User: The target is the CRISPR-associated endoribonuclease Cas2 from Cyanobacteriota: MAIKLLYLIIYDLPDDKAANKRRNRLHKMLSGYGEWTQYSVFECFLTATQFARLQIQIERLIKPETDSVRIYILDTGAIKRTLVYGSKRPRQPEAIIL

The starting antibody Fv is: VH: QVQLVQSGAEVKKPGSSVKVSCKASGGTFSLYFISWVRQAPGQGLEWMGWILPLVGHTNYAQKFQGRVIITADESSNTAYMELNSLKSEDTAVYYCAKIGGLNLGGGSSDSLYEFDIWGQGTMVTVSS VL: DIVLTQTPLSLPVSLGDQASISCRSSQSVLYLDGNNYLHWYLQKPGQSPKLLIYKASNRLSGVPDRFSGSGSGTDFTLKISRVEAEDLGVYFCSQSVDRGRVTFGAGTKLELK

A model of the two together, with the target as the first chain:
Amino acid sequence: MAIKLLYLIIYDLPDDKAANKRRNRLHKMLSGYGEWTQYSVFECFLTATQFARLQIQIERLIKPETDSVRIYILDTGAIKRTLVYGSKRPRQPEAIIL
Amino acid sequence: QVQLVQSGAEVKKPGSSVKVSCKASGGTFSLYFISWVRQAPGQGLEWMGWILPLVGHTNYAQKFQGRVIITADESSNTAYMELNSLKSEDTAVYYCAKIGGLNLGGGSSDSLYEFDIWGQGTMVTVSS
Amino acid sequence: DIVLTQTPLSLPVSLGDQASISCRSSQSVLYLDGNNYLHWYLQKPGQSPKLLIYKASNRLSGVPDRFSGSGSGTDFTLKISRVEAEDLGVYFCSQSVDRGRVTFGAGTKLELK
Repeated sequence: MAIKLLYLIIYDLPDDKAANKRRNRLHKMLSGYGEWTQYSVFECFLTATQFARLQIQIERLIKPETDSVRIYILDTGAIKRTLVYGSKRPRQPEAIIL
Repeated sequence: QVQLVQSGAEVKKPGSSVKVSCKASGGTFSLYFISWVRQAPGQGLEWMGWILPLVGHTNYAQKFQGRVIITADESSNTAYMELNSLKSEDTAVYYCAKIGGLNLGGGSSDSLYEFDIWGQGTMVTVSS
Repeated sequence: DIVLTQTPLSLPVSLGDQASISCRSSQSVLYLDGNNYLHWYLQKPGQSPKLLIYKASNRLSGVPDRFSGSGSGTDFTLKISRVEAEDLGVYFCSQSVDRGRVTFGAGTKLELK
């Protein structure tokens, strides 16, 4: 039983022809791992092994000088409990910046 | 039933800053995409940026990059938009809007549009 | 940026008329998932915009069936089969294709003759 976490993947690429091509490829890749929510944001429920593979694919695709990809790793059970009970939420997790 | 209530109208001098608040009631504020949109008198709508309060992530329209700061306070369910170095061209009604949100695996993509709620608007007048 | 061009900019009508508003986008808003990310809003005088139609043709819950949206790719139409007084105001199209940006048309003012 592999544990899955929520990976919120948020990307922002420049508005030029080459970058739009990378953006479309990135969107297609992420659609194989999760669901597009809105605003270049994907919700991907992945095991650590699945995420390791995805991270490599993203790193090979993007141009780090111009492209921004931020990945937040979240435990949805903890988030849902916090939101239901109105408790103070845990510290905001640091993003993995690729 | 989600509601967004914004702070009151403001009159500002050129060169100053304004900070407009947007308080959410109902729903789960941390999961919303809160957007800011402005409308100059007699003109159309102009998107400024959004925030996802759960993680504090922001995205700004290029036109406003460097002048706008969007923040959120989850403890008070309030988003803020601060616009610096005001000019007369910044005279507008400023709206916050909840346009979509995270599903956490629980909803269809169409359900995001059923929660498309706008605040009442905040008139900001910049005059010399 | 994707430019949305609305026509007409002003549409005078009598109550009970059919109204038709066009929105043309500079790039296709038909996305990889098969949906057109083109939406219609109504802004009544003194009020904030309200969503009417999302993804080209889907009426938001509570929107009367006299409103219908159609089109695909770059050409979209909003129709009102029988205009009522509460339908008067400014109609905006918007697009929300992937890149974290939203753009709006200039608006079409639906007003009495």

All structures and binding effects here are computed, not measured.

With each chain numbered sequentially, would you expect heavy-chain L31F, F33W and L104W plus light-chain Y31L to destabilise the complex?

Expert: Yes, it is likely much destabilised. In the starting design, heavy-chain L31 rests on target L83, heavy-chain F33 meets target T37, Q38, Y39 and V41, and the heavy-chain L104 backbone hydrogen-bonds to target E43. Light-chain Y31 lies against target H27. The variant has no reliable pose, so crowding by the larger rings is only a guess.

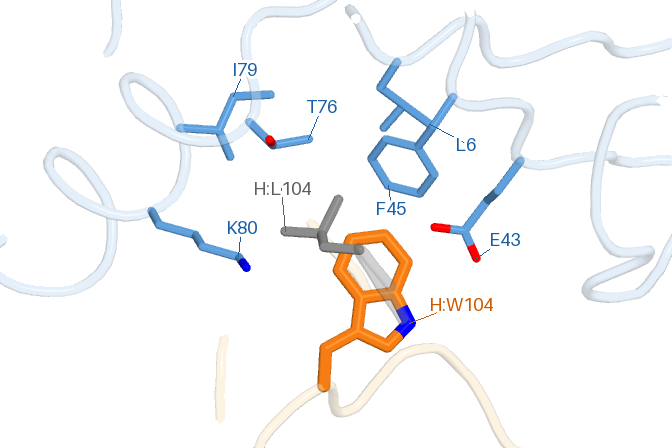
Heavy-chain L104W is overlaid on the starting pose near target L6, E43 and F45, with the old side chain gray, the new one orange and target residues blue. Throughout, dashed lines are the polar contacts of just the one model drawn; only those that persist from model to model count as bonds in the text.

User: I'm curious whether heavy-chain L52F and G105V leave the target bound more firmly than the running best does.

Expert: No, far less firmly, by prediction. Heavy-chain L52 in CDR-H2 grazes target L8, and heavy-chain G105 in CDR-H3 grazes target E43 and F45. Light contact may not mean spare room, though the variant cannot be placed well enough to tell.

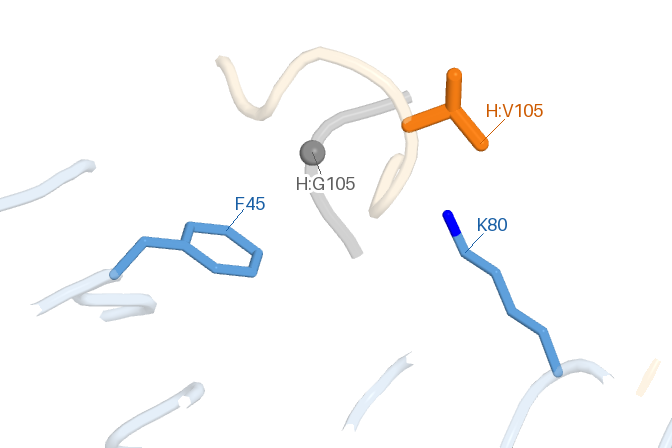
Heavy-chain G105V is overlaid on the starting pose near target F45 and K80.

User: Would you keep or drop the variant with heavy-chain F33Y and light-chain G100R?

Expert: Drop it; predicted binding suffers badly. The heavy-chain ring against target T37 to Y39 gains a hydroxyl, and a CDR-L3 glycine beside target Y39 and S40 becomes long and charged. Burying either polar group could be costly, but no dependable pose shows this.

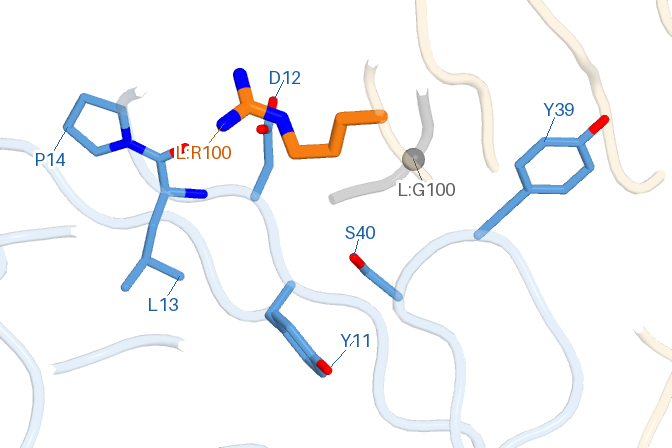
Light-chain G100R is overlaid on the starting pose near target D12, Y39 and S40.

User: What would you expect from heavy-chain S30Y and V55A?

Expert: Expect much weaker binding. Heavy-chain S30 only brushes target L83, while heavy-chain V55 sits against target Y72 and L74, its backbone bonded to target Q92. Alanine may give up hydrophobic contact, although the new contacts are unresolved and the tyrosine could equally be responsible.

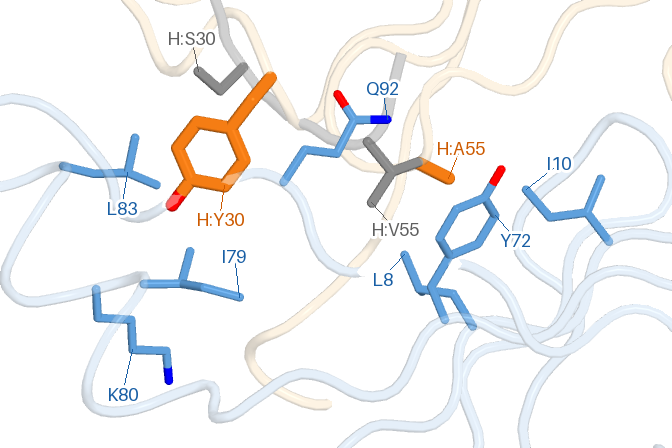
Heavy-chain V55A and S30Y are overlaid on the starting pose near target Y72, L83 and Q92.

User: Characterise the effect of heavy-chain L54M and light-chain D33L on binding.

Expert: Unfavourable: modelled binding suffers greatly. Heavy-chain L54 contacts target L74 and I79 and has a backbone hydrogen bond to target R89, while light-chain D33 skims target W36. Both replacements look plausible beside hydrophobic partners, and without a trustworthy pose the loss goes unexplained.

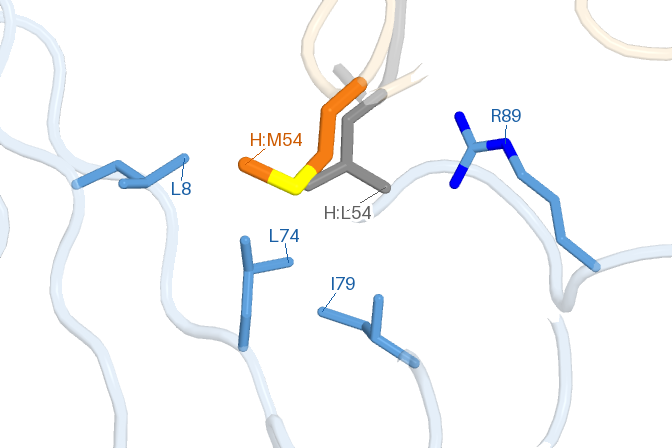
Heavy-chain L54M is overlaid on the starting pose near target L74, I79 and R89.

User: Pick the word for binding with heavy-chain G100F, L102Y and L112K plus light-chain D98Y: stronger or weaker?

Expert: Weaker, by a wide predicted margin. Heavy-chain L102 presses on target L8 and E43, heavy-chain G100 and L112 graze target Q38 and T37 respectively, and light-chain D98 has no steady partner. New rings and a charge may distort CDR-H3, but the variant's placement is uncertain.

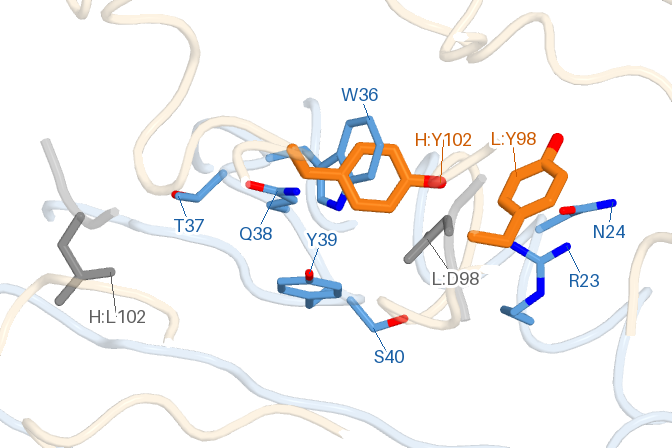
Heavy-chain L102Y and light-chain D98Y are overlaid on the starting pose with target R23, W36 and Q38.

User: Would you expect heavy-chain L52W and L104N to destabilise the complex?

Expert: Yes, it is likely severely destabilised. Tryptophan adds bulk beside target L8, as phenylalanine does in the second step. Asparagine could in principle retain the backbone bond to target E43, but offers less hydrophobic surface. No clear pose emerges to separate these possibilities.

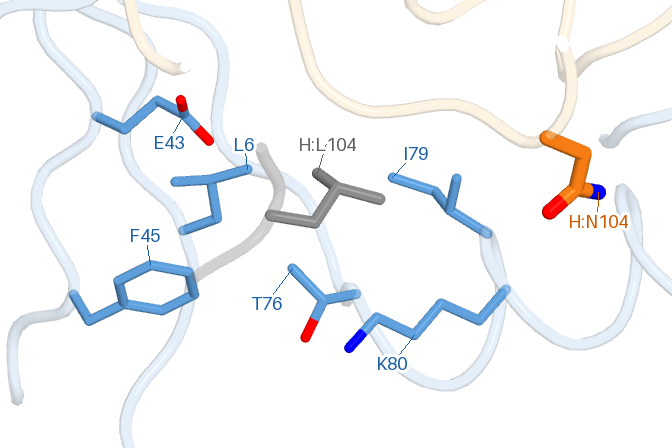
Heavy-chain L104N is overlaid on the starting pose near target L6, E43 and T76.

User: Do heavy-chain S35R, I99V and G105L plus light-chain Y31K leave the target bound more firmly?

Expert: No, much less firmly, as computed. The original heavy-chain residues lightly touch target Q38, Y39, E43 and F45, and the light-chain tyrosine leans on target H27. Long, positive side chains may fit poorly beside these rings, though the new contacts are unknown. The starting design remains the running best.

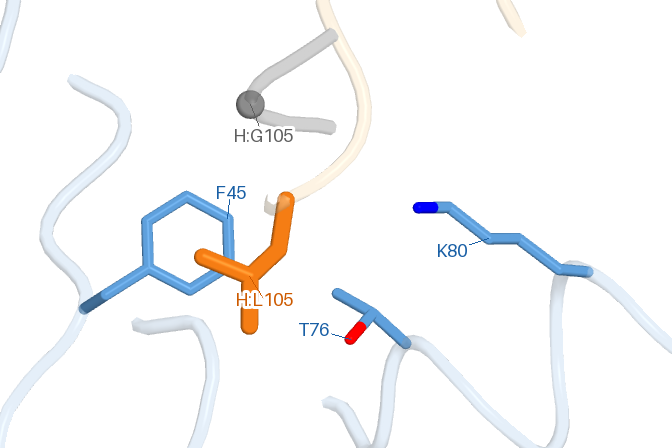
Heavy-chain G105L is overlaid on the starting pose near target F45, T76 and K80.

User: Would you keep or drop the variant with light-chain Y31I and H39M?

Expert: Keep it; predicted binding improves, making this the running best. In CDR-L1, tyrosine against target H27 gives way to isoleucine against target W36, whose broad ring plausibly suits a branched hydrophobic group. Light-chain M39 just reaches target Q38, where histidine has no steady contact. Light-chain L32 and S96 also gain contacts with target K28 and Y39 respectively. Neither edit can take the credit alone.

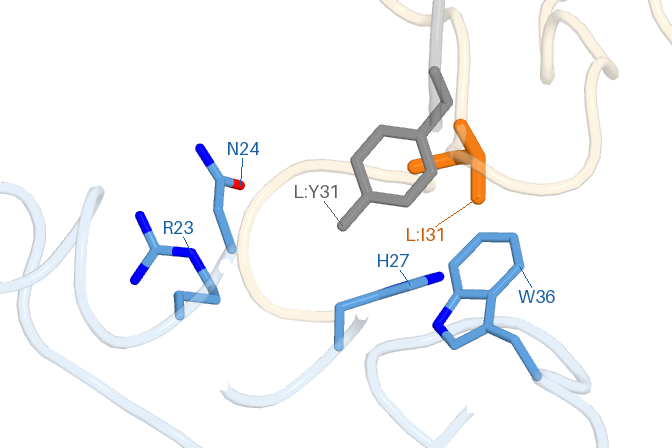
Light-chain Y31I is shown with target R23, N24, H27 and W36.

User: What would you expect from heavy-chain L54Y and L104V with light-chain V97L and G100F?

Expert: Expect far weaker binding. In the running best, heavy-chain L54 meets target L74 and I79, and heavy-chain L104 reaches target T76 and K80. Light-chain V97 grazes target W36, and the light-chain G100 backbone bonds to target S40. New rings might crowd their sites, or valine fall short, but there is no reliable pose to check.

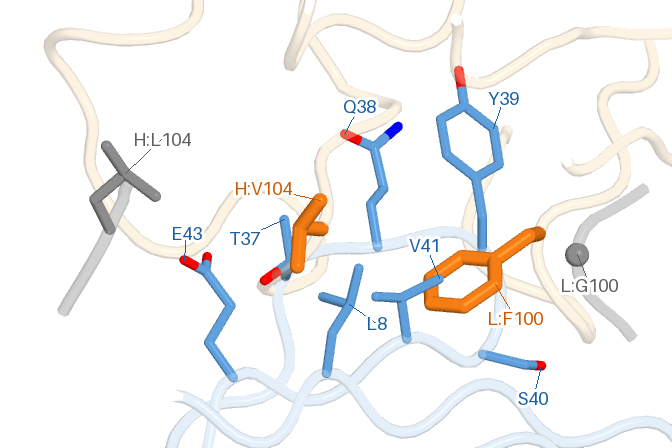
Heavy-chain L104V and light-chain G100F are overlaid on the running best's pose with target Y39, S40 and E43.

User: Characterise the effect of heavy-chain N103E and G105L with light-chain I31Y and M39H.

Expert: Strongly unfavourable: predicted binding suffers. Heavy-chain E103 keeps the backbone bond to target E43, and heavy-chain L105 adds another while touching target L6. Restored light-chain Y31 hydrogen-bonds to target H27 and contacts W36, while light-chain H39 loses touch with target Q38. The pose shifts, however, and heavy-chain L31 leaves target L83. The salt bridge from heavy-chain E74 to target R89 breaks, as does the backbone bond from heavy-chain I99 to target Y39. These losses seem to outweigh the local gains.

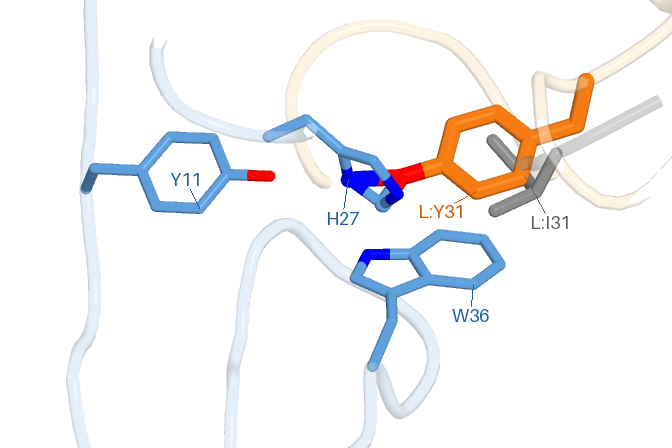
Light-chain I31Y is shown with target Y11, H27 and W36.

User: Pick the word for binding with just heavy-chain N103E and light-chain I31Y: stronger or weaker?

Expert: Much weaker, in the prediction. The asparagine whose backbone bonds to target E43 becomes an acid, which could repel that glutamate, and the isoleucine on target W36 becomes bulkier. With no convincing pose, either edit could be the cause.

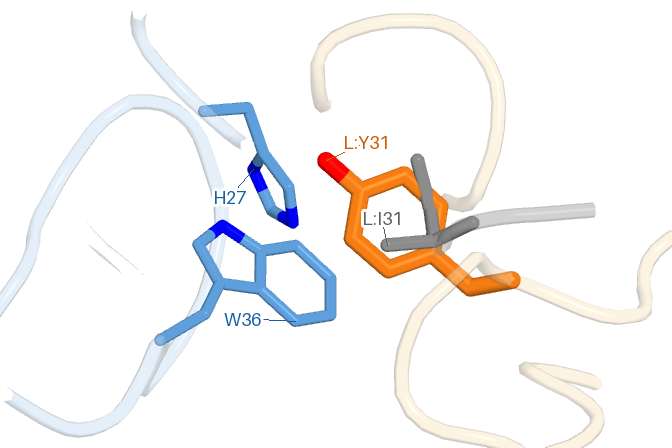
Light-chain I31Y is shown with target H27 and W36.

User: Would you expect heavy-chain G101D and light-chain I31A to destabilise the complex?

Expert: Yes, it is likely greatly destabilised. Aspartate loses the glycine's faint contact with target T37. Alanine still meets target W36, now joined by light-chain D33, but the pose moves, separating heavy-chain E74 from target R89 and light-chain S96 from target Y39. Parting the like charges of light-chain D98 and target D15 apparently cannot compensate.

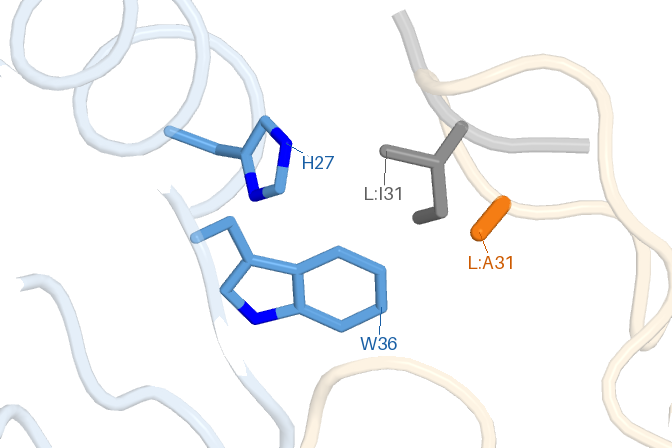
Light-chain I31A is shown with target H27 and W36.

User: I'm curious whether heavy-chain S35T and G101P leave the target bound more firmly.

Expert: No, less firmly, though the predicted loss is milder than in the previous step. Threonine turns a glancing contact with target Y39 into a hydrogen bond, and light-chain I31 reaches target H27. However, heavy-chain I99 trades its backbone bond to target Y39 for packing, and proline loses touch with target T37. Both replacements of heavy-chain G101 accompany losses, so glycine's flexibility may matter.

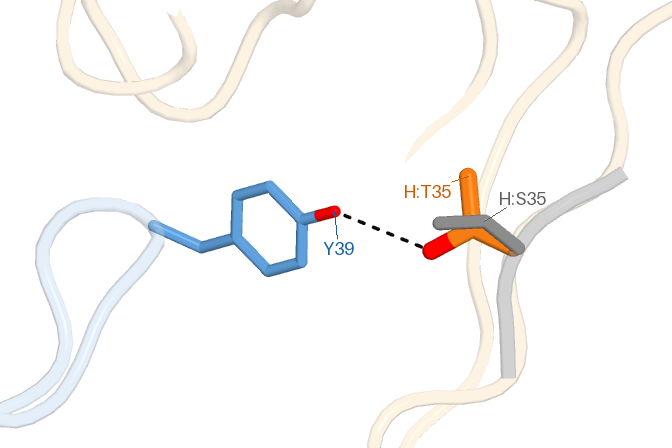
Heavy-chain S35T is shown with target Y39.

User: Would you keep or drop the variant with heavy-chain W50L, I99L, N103S and L104I?

Expert: Keep it; modelled binding improves, and this becomes the running best. Heavy-chain L50 preserves the packing against target Y39, and heavy-chain L99 the backbone bond to it. Heavy-chain S103 and I104 retain their backbone bonds to target E43, and serine adds a side-chain bond, a natural pairing of hydroxyl and carboxylate. Isoleucine contacts target L6 and T76 instead of T76 and K80. Elsewhere, light-chain R99 gains a salt bridge to target D15 and light-chain D98 no longer sits near that acid, although heavy-chain H57 loses its hydrogen bond to target Y72. Better pairing with the target's acids may explain the gain, but no edit is isolated.

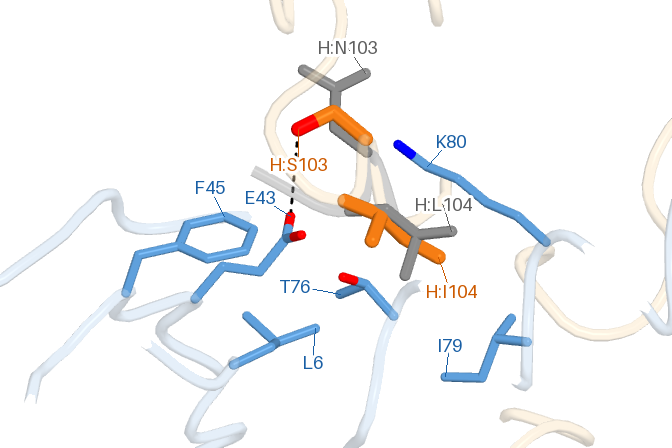
Heavy-chain L104I and N103S are shown with target L6, E43 and T76.

User: What would you expect from light-chain Y37A and S96T?

Expert: Expect much weaker binding. Light-chain Y37 covers target W36 and Q38, whereas alanine hardly reaches W36. Threonine stays against target Y39 but lacks serine's hydrogen bond to target Q38. Heavy-chain Y113 gains contact with that glutamine, apparently too little to make up the difference.

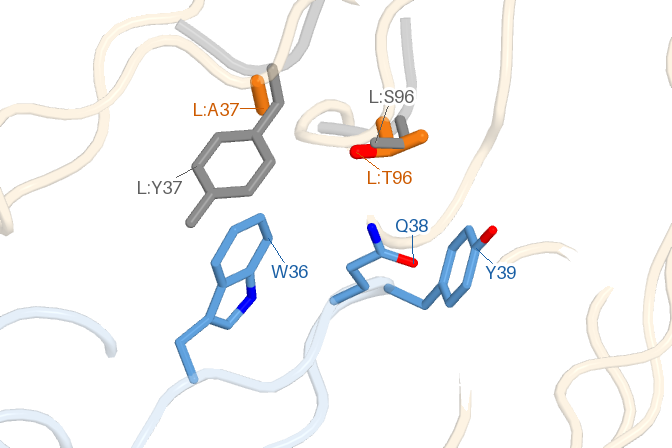
Light-chain S96T and Y37A are shown with target W36, Q38 and Y39.

User: Which design is best overall, and what does this target want?

Expert: The best carries light-chain Y31I and H39M with heavy-chain W50L, I99L, N103S and L104I: VH: QVQLVQSGAEVKKPGSSVKVSCKASGGTFSLYFISWVRQAPGQGLEWMGLILPLVGHTNYAQKFQGRVIITADESSNTAYMELNSLKSEDTAVYYCAKLGGLSIGGGSSDSLYEFDIWGQGTMVTVSS VL: DIVLTQTPLSLPVSLGDQASISCRSSQSVLILDGNNYLMWYLQKPGQSPKLLIYKASNRLSGVPDRFSGSGSGTDFTLKISRVEAEDLGVYFCSQSVDRGRVTFGAGTKLELK

Its predicted binding is far better than the starting design's, with moderate confidence in the interface.

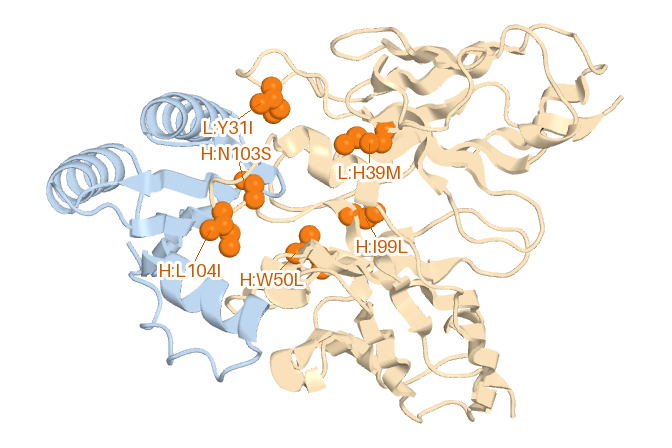
The whole final complex shows the target in pale blue, the binder in pale orange and side chains that differ from the start as orange spheres.

The predictions favour hydrophobic cover for the target's aromatic residues: light-chain I31 and Y37 on target W36, and heavy-chain F33 and L50 with light-chain V102 on target Y39. Medium aliphatic side chains suit the other patches, with heavy-chain V55 and L102 on target L8, heavy-chain I104 on target L6, and heavy-chain L31 on target L83.

They also favour small hydroxyl groups at heavy-chain 103 and light-chain 96 for target E43 and Q38, and opposite charges at heavy-chain 74 and light-chain 99 for target R89 and D15. Backbone bonds to target Y39, S40, E43 and R89 appear worth preserving.

Since every step combines edits, the cautions are inferences. The predictions argue against replacing the glycines at heavy-chain 100, 101 and 105 or light-chain 100, putting larger rings at heavy-chain 33 or 52, placing an acid beside target E43, and trimming contact residues to alanine.